# Substitutions in a nanobody against the small subunit of molybdopterin synthase

Target, the small subunit of molybdopterin synthase: MATVNFLGPINKKSISVTCSSLKELKEFLSEDKDLKEWLSLCAVAVNDKIVSSLDIKLKDDDVVNLLPPVSGG

Starting nanobody, numbered sequentially along the chain: EVQLLESGGGEVQPGGSLRLSCAASGFSVSDYSMSWYRQAPGKQREWVSIINVKRGTAYAESVKGRFTISRDNAKNTLYLQMSSLRAEDTAVYYCARARTARDPSTSESAMAYWGQGTLVTVKP

Here is the predicted structure of the unmutated complex.
């Protein structure tokens, strides 16, 4: 299972998901109304590397960080 | 009429295992996102796990690797397999069904139907 961390002002506890790709993860998280708004604002990092593609496969023990804007604005 | 009936709770020693069941009627468990929640004495109810219509699953970090959510469509039943139980897992466990078939959320507010709960006690 991959771990998803919600950093900064998102204020949600980390969860573990069974998704096999970032595309599946985004679809899964978008089911949560509170997270849907954050997903449009956040950068995504997989194993501390910022990614720009949803085609990335997720493996067991991968760590996905949702990175909100740093200005706090 | 939608009904959810939890069972399988009980007293167990630390490190033990239990399987909770949630028998559903009035709908098919395969058509909705379904969740387990728990409420420890004196605490707010907290989300434990969800399985969505596409069979995606997620878990709170506190139960990762110890609990497994599943469903049996033929028996119309949701399960929570719990292993490596700890004193902190002591709570009333509730199953819940989302309001609509295309259910939006792991959020408690999106859950429309709740069972009455089953008590799990893990002795210290």
């Amino acid at each position: 299972m991959a771990t998803v961390n919600f950093l900064g002002p998102i204020n949600k506890k980390s969860i573990s998901v069974t998704c096999s790709s970032l595309k599946e993860l985004k679809e899964f998280l978008s089911e949560d109304k509170d997270l849907k708004e954050w997903l449009s604002l956040c950068a995504v990092a997989v194993n501390d590397k910022i990614v720009s593609s949803l085609d990335i496969k997720l493996k067991d023990d991968d760590v996905v960080n949702l990175l909100p804007p740093v200005s706090g604005g | 009429e939608v009904q959810l009936l939890e069972s399988g709770g009980g007293e167990v020693q630390p490190g033990g295992s239990l399987r909770l069941s949630c028998a559903a009627s009035g709908f098919s468990v395969s058509d909705y996102s379904m969740s387990w929640y728990r409420q420890a004495p004196g605490k707010q109810r907290e989300w434990v796990s969800i399985i969505n219509v596409k069979r995606g699953t997620a878990y709170a970090e506190s139960v990762k690797g110890r609990f497994t959510i599943s469903r049996d469509n033929a028996k119309n039943t949701l399960y929570l397999q719990m292993s490596s139980l700890r004193a902190e897992d002591t709570a009333v466990y509730y199953c819940a069904r989302a309001r609509t078939a295309r259910d939006p959320s792991t959020s408690e507010s999106a859950m429309a139907y709740w069972g009455q709960g089953t008590l799990v006690t893990v002795k210290p």

All structures and effects on binding described here were predicted by computer, not measured.

## 1. Asp103 to Arg

Asp103, in the binder's CDR3, only grazed target Glu31. With Arg there, the variant ranked lower, and the starting design remained the current lead. No reliable pose emerged, so contacts could not explain the cost of reversing this charge.

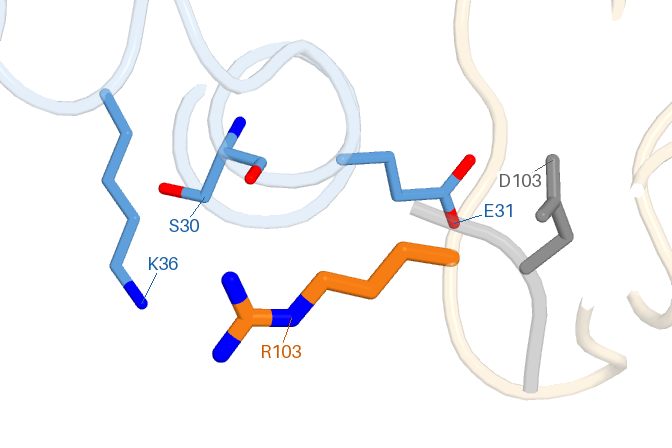
Asp103 to Arg, overlaid on the earlier pose, with the old side chain gray, the new one orange, and target Ser30, Glu31 and Lys36 blue. Each close-up shows one of several predicted models, with close polar atoms joined by dashes; the text follows the consensus of the predictions, so the two can differ.

## 2. Gly56 to Ile

Gly56 in CDR2 made only glancing contact with target Thr18 and Phe28. Ile was predicted to strengthen binding greatly, and this variant became the current lead. The new side chain rested against target Glu24 and Phe28, probably burying nonpolar surface that glycine had left uncovered.

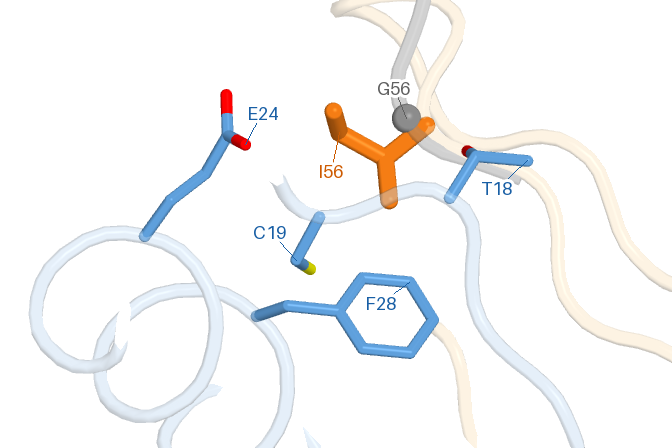
Gly56 to Ile, with target Thr18, Cys19, Glu24 and Phe28.

## 3. Ile56 to Lys

Lys replaced the Ile that lay against target Glu24 and Phe28. The predicted effect was strongly negative, so Ile stayed. Lys56 formed a salt bridge with Glu24 and still touched Phe28, while binder Lys64 gained contact with target Met1. An exposed ion pair apparently could not make up for losing a branched hydrophobic group beside the aromatic ring.

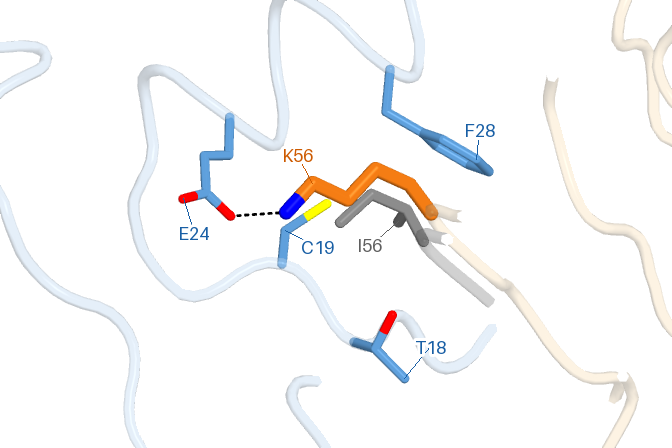
Ile56 to Lys, with target Thr18, Cys19, Glu24 and Phe28.

## 4. Thr106 to Arg

In the current lead, Thr106 of CDR3 brushed target Lys12 and Asp32. Arg was predicted to be tolerated, with no real gain, and was not kept. It made a salt bridge with Asp32, whose benefit may have been offset by the cost of desolvating and ordering a long, charged side chain.

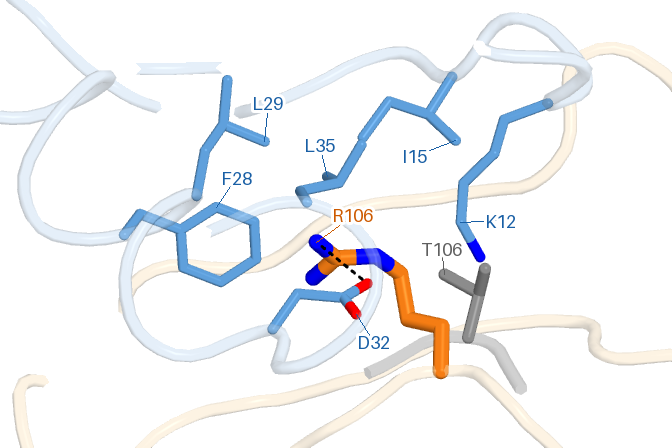
Thr106 to Arg, with target residues including Lys12, Ile15 and Asp32.

## 5. Thr57 to Tyr and Tyr59 to Ile

Both CDR2 residues formed backbone hydrogen bonds with the target, Thr57 with Thr18 and Tyr59 with Ser16. Thr57 also used its hydroxyl to bond to Thr18, and Tyr59 leaned on target Met1. The double substitution ranked far lower and was dropped.

The backbone pairing survived, and both new residues touched Met1. Binder Ile56 even gained contact with target Cys19, and binder Lys64 a hydrogen bond to Ser16. Losing the threonine's side-chain bond or the ring at 59 could account for the decline, but the two were not separated.

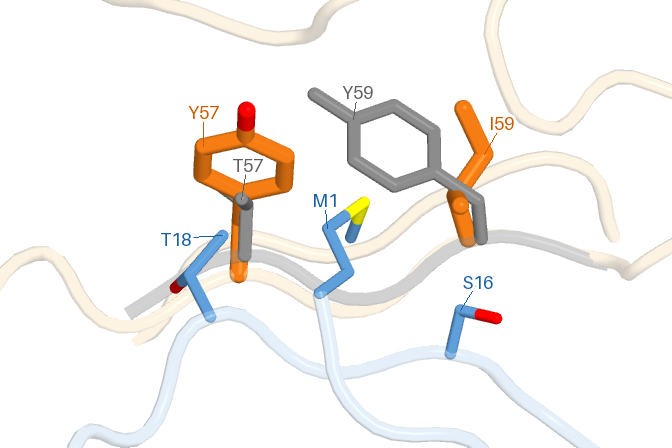
Thr57 to Tyr and Tyr59 to Ile, with target Met1, Ser16 and Thr18.

## 6. Ser105 to Gly and Ser107 to Arg

Each of these CDR3 serines hydrogen-bonded to target Asp34. Replacing them together had a neutral predicted effect, and the current lead stood. Gly105 had no lasting contact, whereas Arg107 formed salt bridges with target Asp32 and Asp34. A loss and a gain may have cancelled, or neither position contributed much.

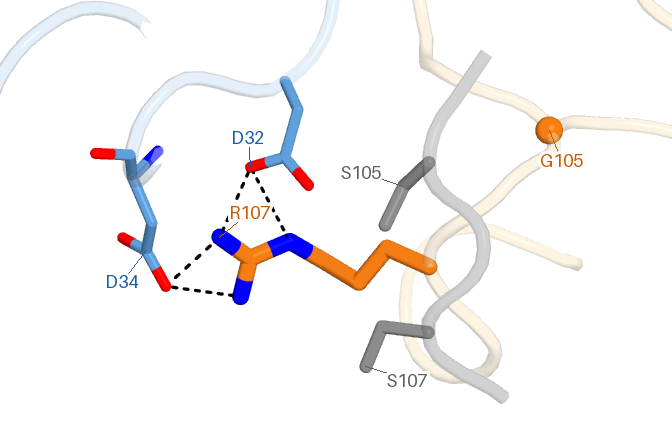
Ser105 to Gly and Ser107 to Arg, with target Asp32 and Asp34.

## 7. Arg55 to Asn and Pro104 to Tyr

Arg55 in CDR2 scarcely reached target Thr18, while Pro104 in CDR3 sat against target Phe28, Glu31 and Asp32. The variant ranked about level with the current lead and was set aside. Asn55 remained peripheral. Tyr104 kept proline's neighbours and added backbone hydrogen bonds with Glu31 and Asp32, so the contacts did not explain the lack of gain.

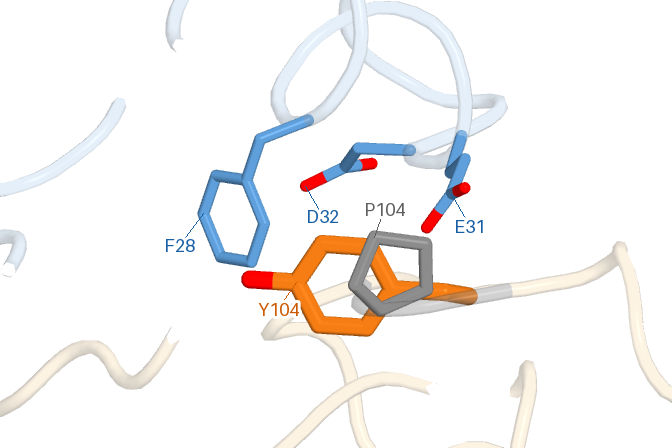
Pro104 to Tyr, with target Phe28, Glu31 and Asp32.

## 8. Ser105 to Tyr

This time Ser105, hydrogen-bonded to target Asp34, was replaced alone. Predicted binding was essentially unchanged, and Ser was retained. Tyr gave up that bond and reached target Ile15, Phe28, Leu29, Asp32 and Leu35. Fitting the ring into this largely hydrophobic patch may have cost as much as it returned.

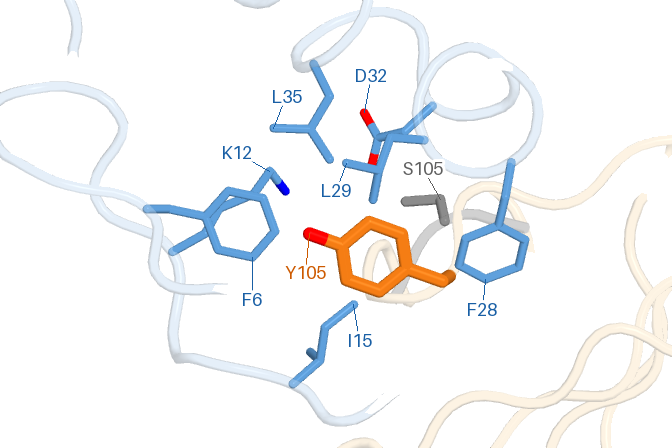
Ser105 to Tyr, with target residues including Ile15, Phe28, Leu29 and Leu35.

## 9. Ala58 to Leu

Ala58 in CDR2 nestled against target Val17 and Phe28. Leu was predicted to be severely damaging and was rejected. The complex could no longer be modelled with confidence. A plausible inference was that the space suited a methyl group, and that a larger side chain pushed the paired backbones apart.

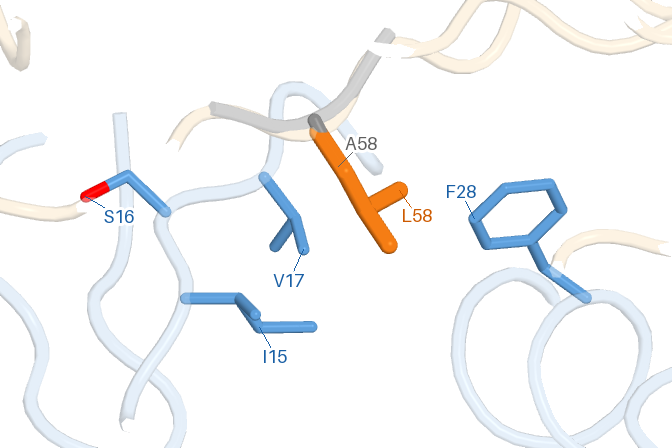
Ala58 to Leu, with target Ile15, Ser16, Val17 and Phe28.

## 10. Thr100 to Asp

Thr100 in CDR3 had no consistent partner on the target. The Asp variant ranked higher and took over as the current lead. Asp100 lay against target Lys33 and formed a salt bridge with it. It likely helped because it added a complementary charge without sacrificing an existing contact.

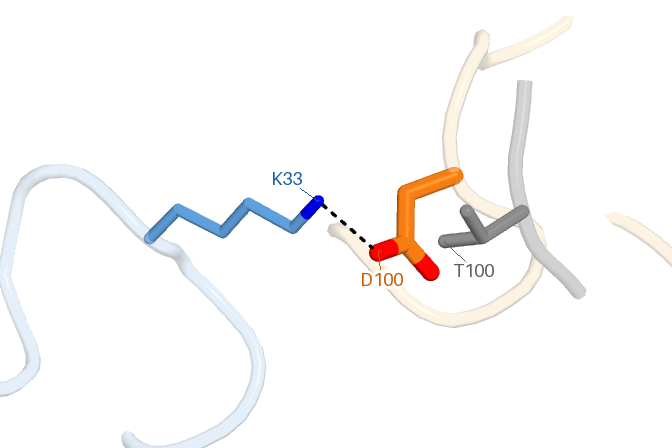
Thr100 to Asp, with target Lys33.

## 11. Ala58 to Ser and Arg102 to Gln

Binder Ala58 touched target Val17 and Phe28, and Arg102 in CDR3 made a salt bridge with target Glu31. Together the substitutions were predicted to weaken binding, and neither was carried forward.

Ser58 kept the same neighbours, Gln102 touched Glu31 without the charge pairing, and binder Lys64 gained a salt bridge with target Asp61. The cause could have been a hydroxyl in a nonpolar spot, the lost Glu31 bridge, or both.

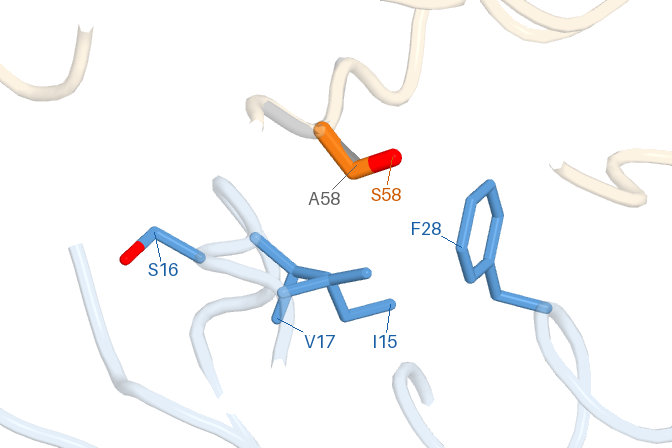
Ala58 to Ser, with target Ile15, Ser16, Val17 and Phe28.

## 12. Tyr59 to Pro and Ser105 to Thr

Binder Tyr59 contacted target Met1 and paired with the backbone of target Ser16. Binder Ser105 by now only skimmed target Lys12, Asp32 and Asp34. This combination ranked far lower and was discarded. Its binding geometry was too uncertain to interpret. Proline was the likelier cause, since it lacks the amide hydrogen used in strand pairing, although it was not tested alone.

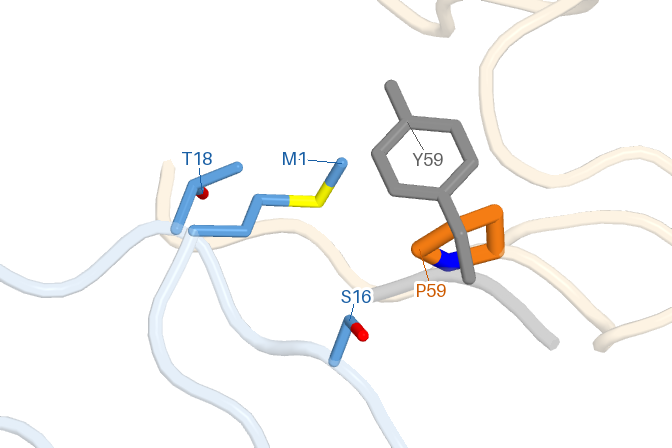
Tyr59 to Pro, with target Met1, Ser16 and Thr18.

## 13. Pro104 to Asn

Binder Pro104 still rested on target Phe28, Glu31 and Asp32. Asn was predicted to be tolerated but did not displace the current lead. It kept those contacts and hydrogen-bonded to the backbones of Phe28 and Glu31. Binder Asp103 also engaged target Lys33, and binder Thr106 bonded to target Lys12. These polar bonds perhaps did little more than replace bonds to water.

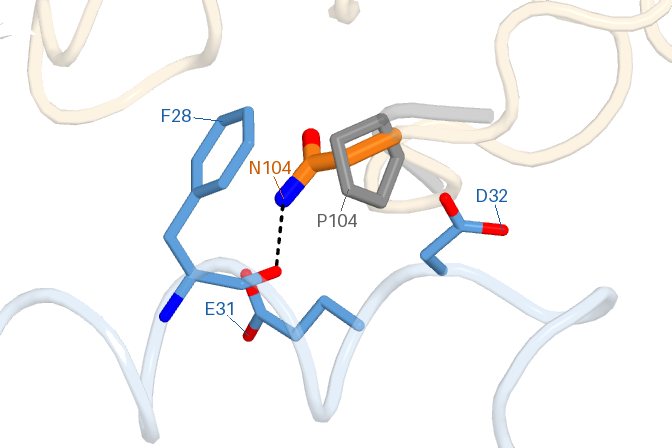
Pro104 to Asn, with target Phe28, Glu31 and Asp32.

## 14. Pro104 to Ile and Thr106 to Arg

In CDR3, Pro104 lay on target Phe28, Glu31 and Asp32, and Thr106 lightly touched target Lys12 and Ile15. The pair was predicted to be advantageous, and both substitutions entered the current lead.

Ile104 kept proline's contacts and added a backbone hydrogen bond with Glu31. Arg106 lay along Ile15 and bonded to the backbone of target Lys13. Binder Asp103 gained a hydrogen bond to the backbone of target Lys33, while binder Ala58 lost contact with target Val17. Arg106 alone had been neutral in an earlier lead, so the gain may have come from Ile104 offering both a free amide and an aliphatic side chain, or from the combination.

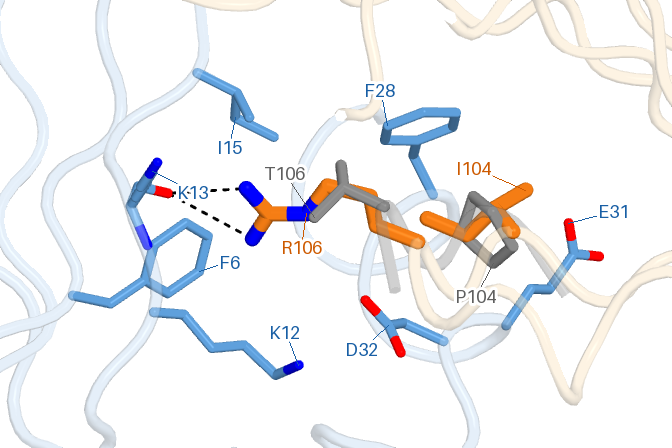
Pro104 to Ile and Thr106 to Arg, with target residues including Lys13, Ile15, Phe28 and Glu31.

## 15. Arg55 to Val

Binder Arg55 had only marginal contact with target Thr18. Val made no appreciable difference to the ranking, so Arg stayed. Val55 found no stable partner, which, like the earlier Asn, suggested that this position contributed little to the interface.

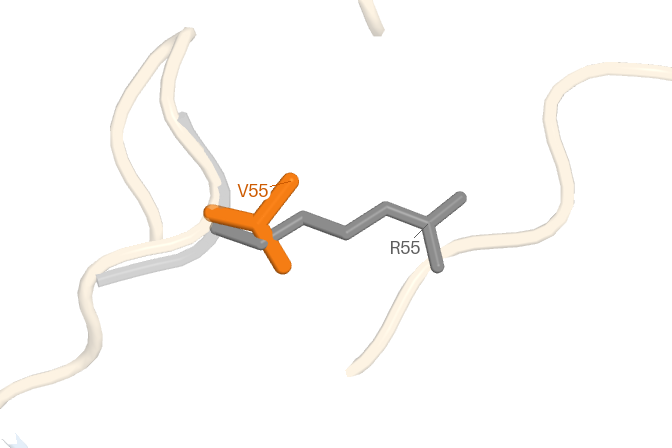
Arg55 to Val, with no target residue close enough to be drawn.

## 16. Tyr59 to Asp and Ile104 to Leu

Binder Tyr59 touched target Met1 and paired with target Ser16, while binder Ile104 contacted target Phe28, Glu31 and Asp32. A large negative effect was predicted, leaving the current lead in place.

Both new residues kept those contacts, including the backbone bonds. However, binder Glu61 lost its hydrogen bond to the Ser16 backbone, and binder Arg102 lost contact with Glu31. Trading an aromatic ring for a carboxylate near Glu61 seemed the more disruptive change, though Leu104 could not be ruled out.

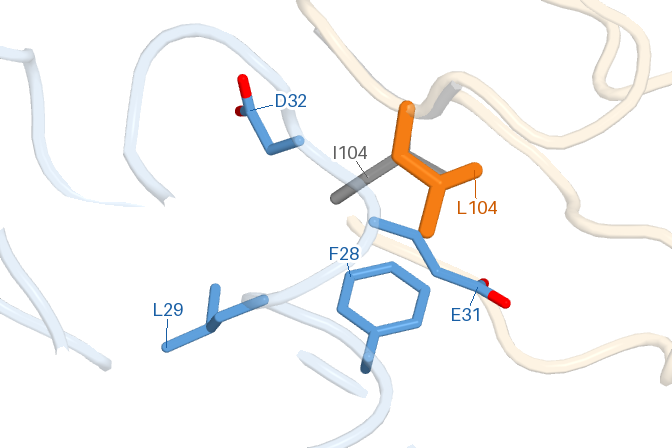
Ile104 to Leu, with target Phe28, Leu29, Glu31 and Asp32.

## The final design and what the predictions favored

Variant 14 was the best overall and ranked far higher than the start. It carried Gly56 to Ile, Thr100 to Asp, Pro104 to Ile and Thr106 to Arg.

Final sequence: EVQLLESGGGEVQPGGSLRLSCAASGFSVSDYSMSWYRQAPGKQREWVSIINVKRITAYAESVKGRFTISRDNAKNTLYLQMSSLRAEDTAVYYCARARDARDISRSESAMAYWGQGTLVTVKP

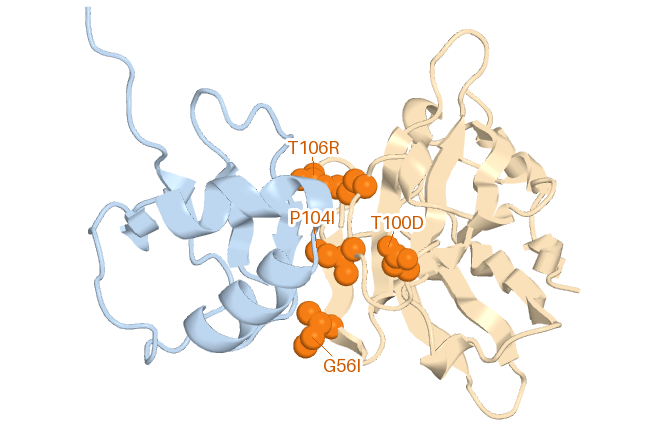
The final complex, with the target pale blue, the binder pale orange and the substituted side chains as orange spheres.

The predictions favored a CDR2 whose residues 57 and 59 paired with the backbone of target Thr18 and Ser16. Around that pairing they preferred hydrophobic Ile56 and small Ala58 against target Phe28, and probably Thr57 and aromatic Tyr59, which were only changed in double substitutions. Framework Trp47 covered target Ile15, while binder Glu61 and Lys64 hydrogen-bonded to target Ser16 and Thr3, respectively.

In CDR3, they favored an acid at 100 facing target Lys33, and Ile104 together with Arg106, reaching target Phe28 and Ile15. Binder positions 55, 105 and 107 appeared permissive.

The predictions argued against Lys or Gly at binder position 56, bulk at 58 and Arg at 103, and less certainly against Ser at 58, losing Arg102, or Pro, Asp or Ile at 59. Extra salt bridges and hydrogen bonds often brought no predicted benefit, so the close fit of CDR2 was the feature most worth preserving.